# Designing a minibinder against a bacterial endonuclease

Target endonuclease: MNKKFIQLAKDRNLLYRGGFLPYNPTLLEHARNLRKHATPEERKLWKFLKSLPIRVLRQRPIDHYIVDFYIPAQNTVIEIDGGQHFSEVGKQMDSTRTKTLELYDLKVLRYTNLEIISEFDAVCKLLYSEFALDR

Starting minibinder, 86 residues: QEYVYLEGLSEEEIKKVQGAMVKELVEEAVDEVQLKKGLKIKPKEAYEIIVKKFKKGGILDEKFIKKNYKEAAKLLFKALAKAKAQ

Predicted starting complex, target first:
């Protein structure tokens, strides 16, 4: 168990158990609902990710957030951003979210809906290389 | 095994969290089966995965785990059937 994560879990009122990052388990029901009502872009990316020989979790509670995709072995989160990142409130929420996730030694990769729709082959090639699967 | 408990949850809220964690454990088991076997495993193998994940509990105590093995197995088979249909 990581000492930093134990302290974060205590300070932020989170559950920390074996095999998981600290998280708020009251989010689990909402996370399951998000999986059931995934956007077309989320479903498209999920189909690609689950075809890879790596463990990927979707709509995963970490801290007080639910992340779109989490890859434990790579310490990586993938987020599909809607249009809200252009507002000042959205930019601050994204920055706070990213800084919080980085406390857990996570890398955050962000793609827009448009990139998933229109540049998907390029996104897949980048992810394949990111996970060292192109060898 | 170290856990940091959530403070300020009522007994009712703890029960809701425990139920949600059983469902989440089933979802994790489905994903693990898909990664290793592509949904072509026997029921006994699926039960062994569930048992292993239950033993790693959190706010799930041993009494709750023993009571819920059969229900988790039912949820696992339902979830695998849904994943196959997609």
């Amino acid at each position: 168990m990581n000492k930093k994560f134990i302290q974060l879990a205590k300070d932020r009122n989170l559950l920390y158990r074996g095999g998981f990052l600290p998280y708020n388990p009251t989010l689990l029901e909402h996370a399951r609902n998000l999986r059931k009502h995934a956007t077309p872009e989320e479903r498209k990316l999920w189909k690609f990710l689950k075809s890879l020989p790596i463990r990927v979790l979707r709509q995963r509670p970490i801290d007080h957030y639910i992340v779109d995709f989490y890859i434990p072995a790579q310490n990586t989160v993938i987020e599909i951003d809607g249009g809200q990142h252009f507002s000042e409130v959205g930019k601050q929420m994204d920055s706070t979210r990213t800084k919080t996730l980085e406390l857990y030694d996570l890398k955050v990769l962000r793609y827009t809906n448009l990139e998933i729709i229109s540049e998907f082959d390029a996104v897949c090639k980048l992810l394949y290389s990111e996970f060292a699967l192109d060898r | 095994q170290e856990y940091v408990y959530l403070e300020g949850l009522s007994e009712e809220e703890i029960k809701k969290v425990q139920g949600a964690m059983v469902k989440e454990l089933v979802e994790e088991a489905v994903d693990e089966v898909q990664l290793k076997k592509g949904l072509k495993i026997k029921p006994k193998e699926a039960y062994e995965i569930i048992v292993k994940k239950f033993k790693k509990g959190g706010i799930l105590d041993e009494k709750f785990i023993k009571k819920n093995y059969k229900e988790a197995a039912k949820l696992l088979f339902k979830a695998l059937a849904k994943a196959k249909a997609q």

The site on the target was rich in arginine, with R17, R32, R35, R55 and R60 lying alongside nonpolar residues such as L15, F20, P25 and L28. The binder met it mainly through its first helix and the loop preceding it. All structures and binding outcomes here are computational predictions, and none comes from an assay.

Every mutation was made in the binder, and each mutant was compared with the baseline, the best design up to that point.

## E7D/E28H

The predicted outcome for E7D/E28H was a loss of affinity. Loop residue E7 had made a backbone hydrogen bond to target N13, while E28, in the first helix, had packed on target F20 and formed a salt bridge with R60. The mutant could not be placed reliably. Histidine lacks the negative charge that suits an arginine, a plausible cause, though E7D may have contributed.

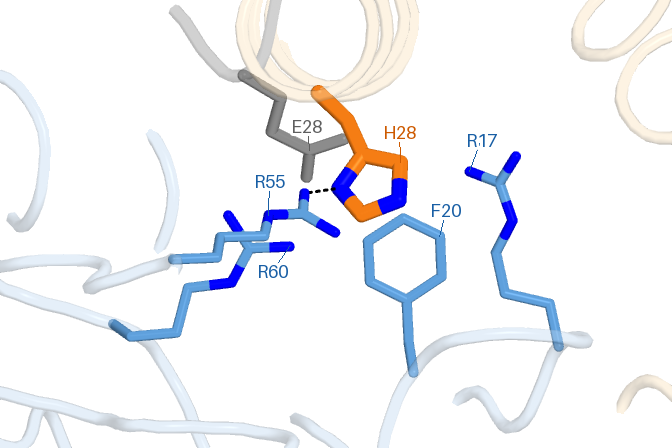
E28H near target R17, F20, R55 and R60, with the old side chain gray, the new one orange and target residues blue. Dashes in these pictures mark polar contacts in a single prediction; only those that persist from model to model count as bonds in the text.

## V17F/E27W

Much weaker binding was computed for V17F/E27W. In the first helix, V17 had rested on target P25 and T26, and E27 had only grazed target R32 and R35. No dependable complex emerged. Either aromatic ring may have been too bulky, and E27W also removed an acid near the arginines.

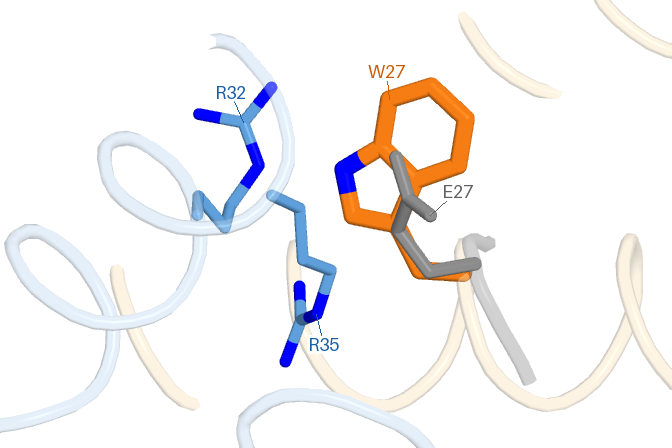
E27W, overlaid on the earlier pose, near target R32 and R35.

## E24L/L35Q

Under E24L/L35Q, predicted binding was better. Both positions lay in the first helix. E24 had packed on target L28 and paired with R35 and R60, whereas leucine lay against target R32 and R35. An arginine has a hydrocarbon stem as well as a charged tip, so it can accept a nonpolar neighbor.

L35 had packed on target P53, I54 and R55. Glutamine instead packed on target K50 and hydrogen-bonded to the backbone of L52 and I54, a job that suits an amide and that leucine's side chain cannot do.

Elsewhere, binder A20 reached target E29, binder E27 gained a backbone hydrogen bond to target R35, and binder E28 moved from target F20 to L57. Binder M21 lost target L15. The gain could not be assigned to either mutation alone, and both entered the baseline.

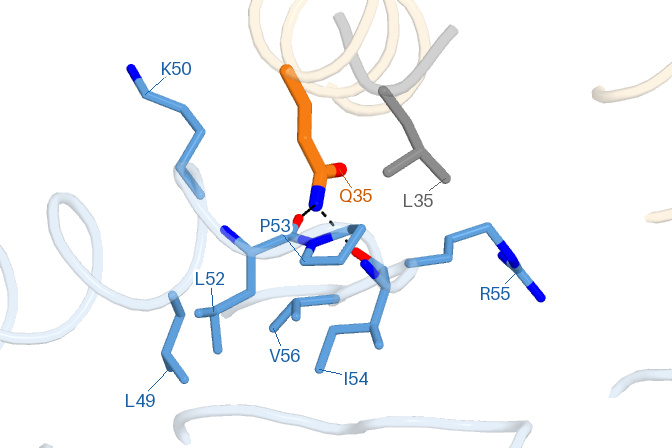
L35Q beside target residues L49 through V56.

## E27Y/E28T

For E27Y/E28T, the prediction was a large loss of affinity. In the new baseline, E27 formed salt bridges with target R32 and R35, and E28 with target R60. Neither tyrosine nor threonine could supply that charge, which may be why the mutant had no convincing placement.

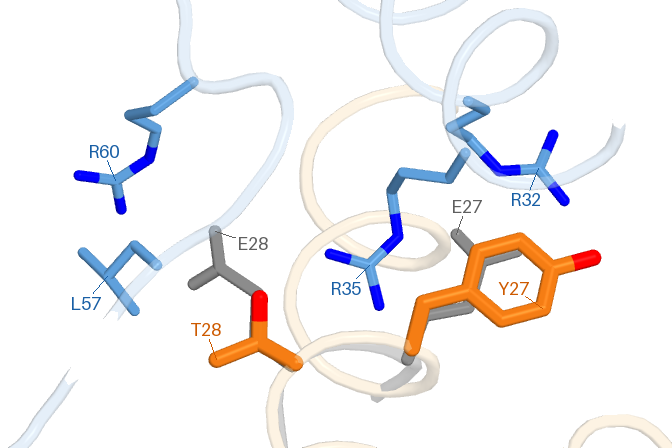
E27Y and E28T, overlaid on the earlier pose, near target R32, R35, L57 and R60.

## E2Y/E27Q

Computed binding for E2Y/E27Q was far weaker. E2, in the opening loop, had formed a salt bridge with target R17. Glutamine kept the shape of E27 but not its charge, so the mutant gave up acids facing both target R17 and the R32 and R35 pair. Its position on the target was uncertain, and either loss could have been responsible.

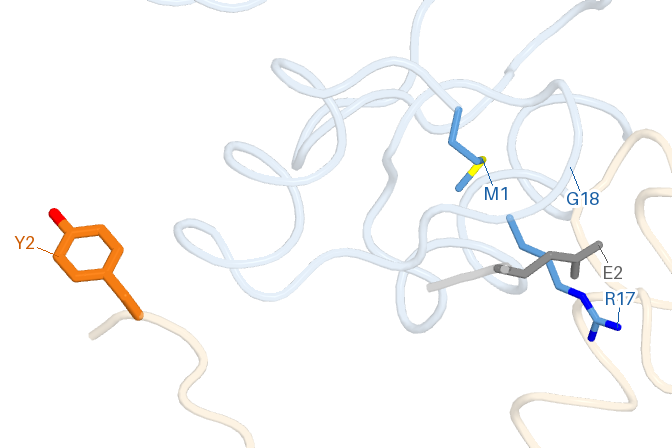
E2Y, overlaid on the earlier pose, near target M1, R17 and G18.

## D31S/E32H

With D31S/E32H, binding was expected to be much worse. Further along the first helix, D31 had paired with target R35 and R58 and packed on W46, while E32 had paired with target R55. The mutant yielded no trustworthy complex. Serine and histidine can hydrogen-bond, but that was apparently no substitute for negative charge on this basic surface.

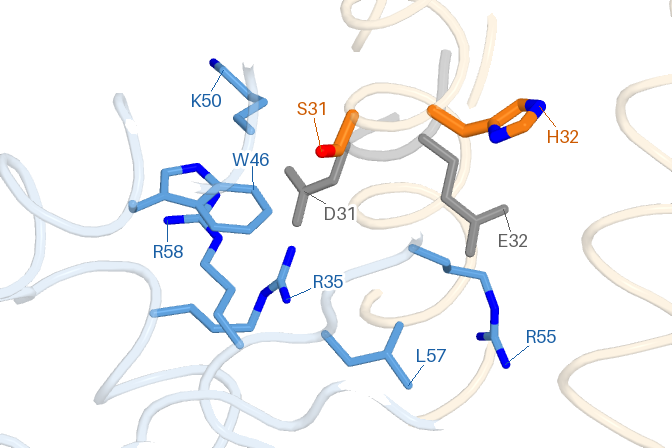
D31S and E32H, overlaid on the earlier pose, near target R35, W46, R55 and R58.

## M21W/K23H

The predicted result of M21W/K23H was a steep drop in affinity. In the first helix, M21 had packed on target L28, and K23 had lain against target R32 despite their like charges. Histidine should have eased that repulsion, yet no reliable arrangement was found. Tryptophan may have crowded the site, or the long lysine stem may have been missed.

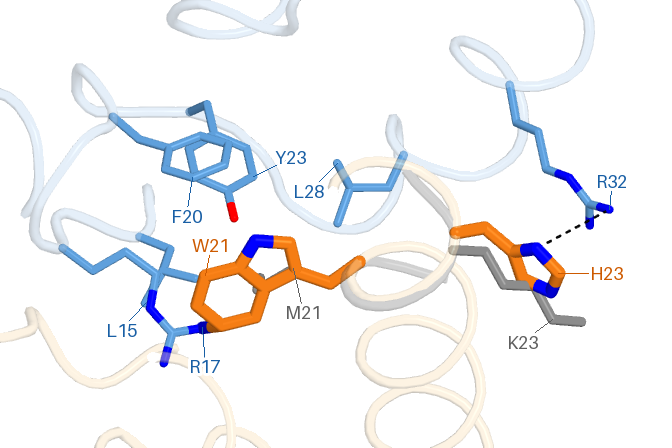
M21W and K23H near target R17, F20, L28 and R32.

## L24E/Q35T/L60E

Much weaker binding was calculated for L24E/Q35T/L60E. The restored E24 paired with target R35 and touched L28, but gave up leucine's packing on R32. T35 kept none of glutamine's contacts, probably being too short to reach the target backbone. In a later loop, L60 had packed on target R17, while E60 found no lasting partner.

Binder D31 also lost its salt bridge with target R35, binder E27 its backbone hydrogen bond to that arginine, and binder E28 its packing on target L57. E24 may have competed for R35, although the other mutations confound that reading. Adding acids did not guarantee a better fit to a basic site.

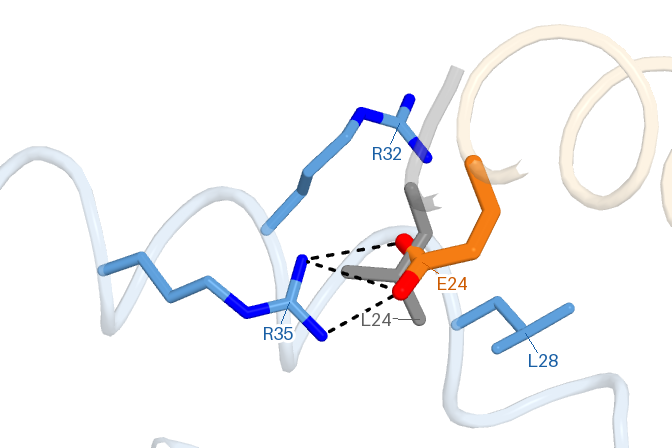
L24E near target L28, R32 and R35.

## E28Q/D61F

Under E28Q/D61F, modelled binding was far worse, and the complex was poorly defined. E28 had packed on target L57 and R60 and paired with the latter, whereas loop residue D61 had only brushed target R17. Since glutamine nearly matches glutamate in size, lost charge was a likely factor, though the new phenylalanine could also have interfered.

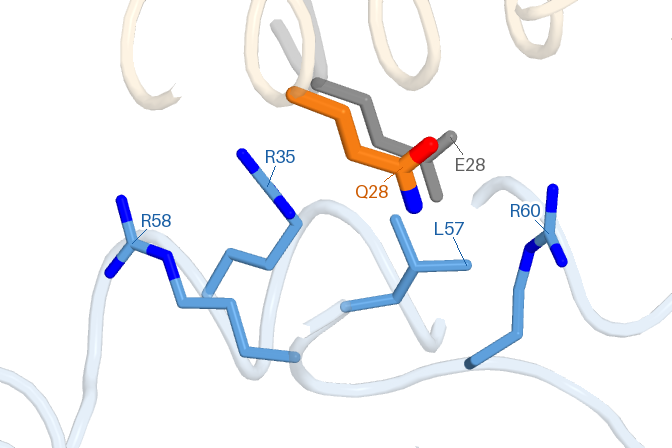
E28Q, overlaid on the earlier pose, near target R35, L57, R58 and R60.

## E28M/Q35Y

A large loss of affinity was predicted for E28M/Q35Y. Methionine could offer packing but no salt bridge to target R60. Tyrosine put a rigid ring where glutamine's amide had met the backbone of target L52 and I54. Either change could explain why the mutant lacked a credible binding position.

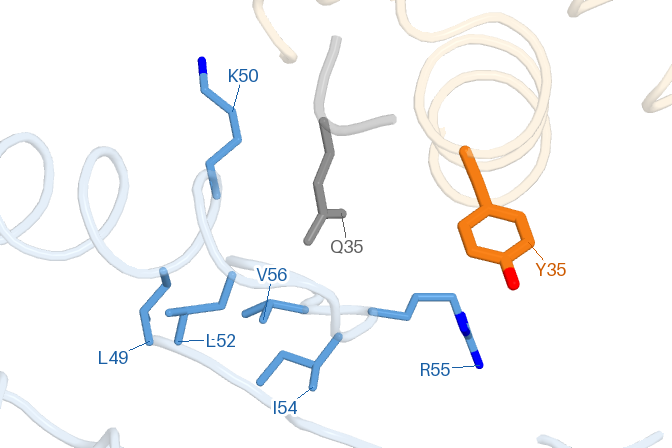
Q35Y, overlaid on the earlier pose, near target K50, L52, I54 and R55.

## K23R/G58P

For K23R/G58P, the computation gave weaker binding. R23 kept both lysine's packing on target R32 and the like-charge pairing. Loop residue G58 had made a backbone hydrogen bond to target R17. Proline instead packed on target L15, R17 and Y23, and binder G57 now made a backbone bond to R17. These contacts did not explain the decline, though proline may have strained the loop.

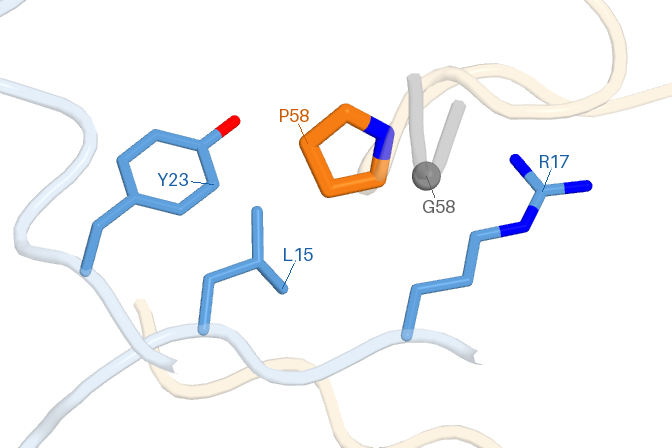
G58P near target L15, R17 and Y23.

## E28A/G57K

Predicted binding under E28A/G57K was much worse, with no well-supported placement. Alanine removed the side chain that had met target L57 and R60. G57, in the second helix, had scarcely touched target F20, and lysine there probably brought unwelcome positive charge toward the target's arginines.

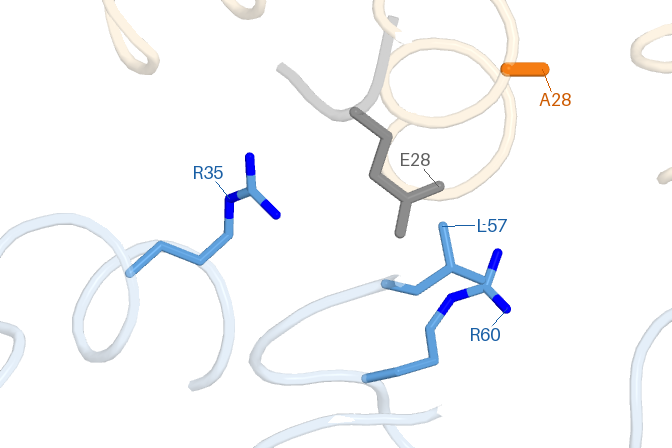
E28A, overlaid on the earlier pose, near target R35, L57 and R60.

## Y5D/E27S

The expected outcome of Y5D/E27S was a sharp fall in affinity. Loop residue Y5 had packed on target K10 and N13, and aspartate offered much less surface. Serine lacked the reach and charge with which E27 had engaged target R32 and R35. The mutant could not be positioned with confidence, and the two effects could not be separated.

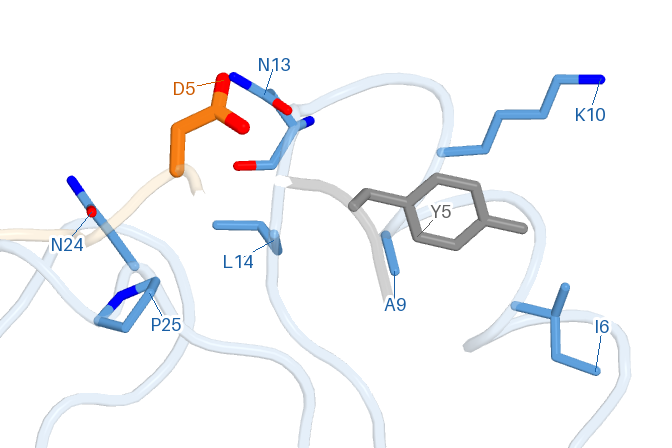
Y5D, overlaid on the earlier pose, near target A9, K10, N13 and P25.

## E2D/V30A/G57E

Tighter binding was computed for E2D/V30A/G57E. D2 preserved the salt bridge to target R17 and also packed against it. Position 30, in the first helix, had no stable target contact as either valine or alanine. Where glycine had hardly met the target, E57 formed salt bridges with target R55 and R60 and a hydrogen bond between its backbone and that of target G19.

Binder Y3 also gained packing on target M1, and binder K56 on target R55. The new acid was the most plausible source of the gain, though it was not tested alone. All three mutations were carried forward.

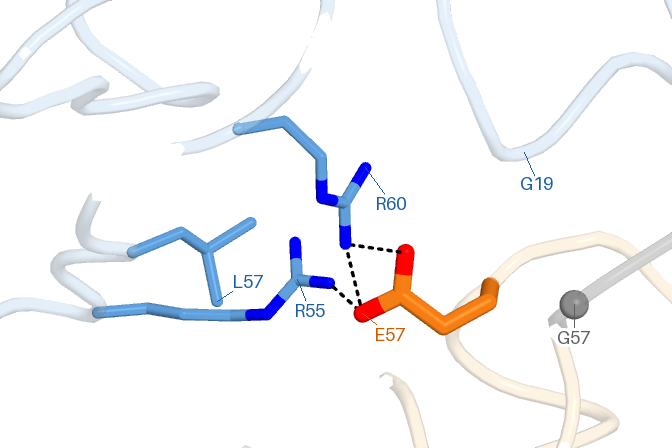
G57E, with the old binder overlaid on the new pose, near target G19, R55, L57 and R60.

## Q34E/K56A

With Q34E/K56A, binding was predicted to improve. Q34, in the first helix, had lacked a consistent partner, while glutamate formed a salt bridge with target K50. K56, in the second helix, had packed on target R55 at the cost of bringing like charges together. Alanine removed that conflict and only lightly touched target G19.

Binder E32 gained packing on target R55, binder Y3 traded target M1 and I6 for L15, and binder D2 lost its salt bridge with target R17. Both mutations made the binder less positive, which probably suited the site, and both joined the baseline.

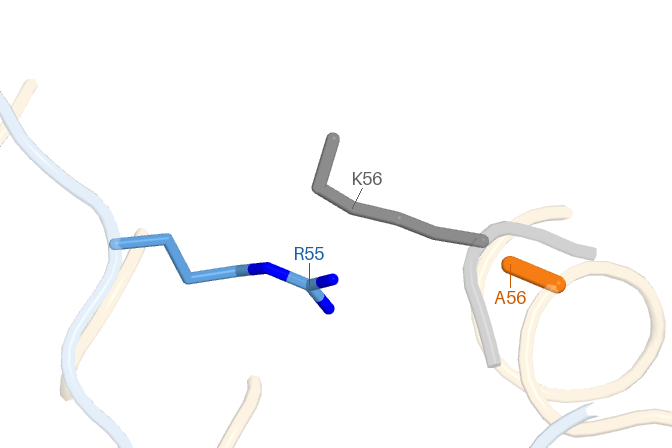
K56A beside target R55.

## L9Y/K23L

For L9Y/K23L, the predicted outcome was a large loss of affinity. Loop residue L9 had skimmed target P25 and T26, and tyrosine packed on T26. L23 kept the packing on target R32 without the like charge. Binder M21 and L24 gained contact with target F20, and binder E28 with target R60, while binder E32 lost its packing on target R55. These mostly favorable-looking changes did not account for the result, and the baseline stood.

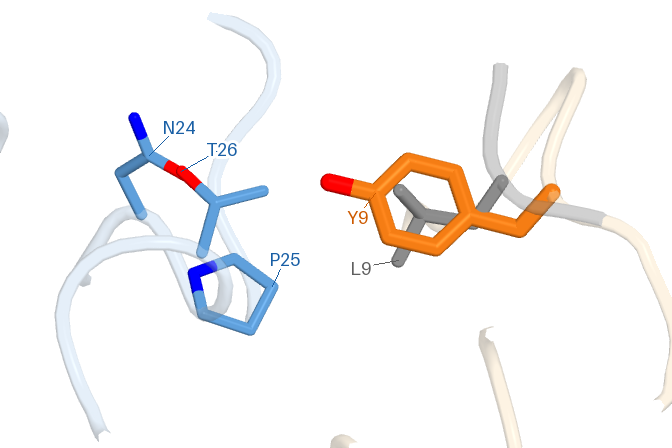
L9Y near target N24, P25 and T26.

## The best design

The best design carried E2D/E24L/V30A/Q34E/L35Q/K56A/G57E. Its predicted binding was far better than that of the starting design, and its interface was modelled with confidence.

Final sequence: QDYVYLEGLSEEEIKKVQGAMVKLLVEEAADEVEQKKGLKIKPKEAYEIIVKKFKAEGILDEKFIKKNYKEAAKLLFKALAKAKAQ

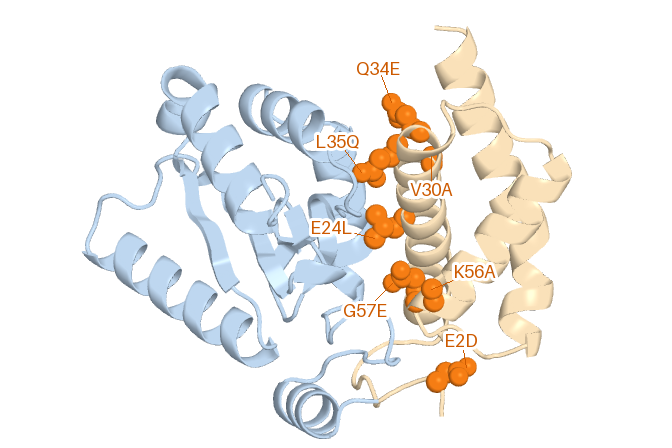
The final complex, with the target pale blue, the binder pale orange and side chains that differ from the start as orange spheres.

## What this target wants from a binder

The predictions favored well-placed acids, chiefly along the first helix. Binder E27 paired with target R32 and R35, binder D31 with target R35 and R58, binder E32 with target R55, and binder E34 with target K50. Binder E28 and E57 both met target R60. Every mutant that replaced E27 or E28 fared worse, although each carried another mutation too.

Among the acids, the predictions favored leucine at binder position 24, against target R32, and glutamine at 35, reaching the backbone of target I54. Binder V17, A20, M21 and L25 supplied nonpolar packing on target P25, L28, R17 and F20, respectively. The opening loop added packing through Y3, V4 and L6, with backbone hydrogen bonds to target N13 and Y16.

The predictions argued against neutralizing the central acids, introducing bulky aromatics along the interface, placing proline at binder position 58, or having lysine at 56 or 57. Charge was not the whole story, since binder K23 sat beside target R32 yet no mutant that replaced it did better. Because mutations always came in groups, these preferences remain inferences about individual side chains.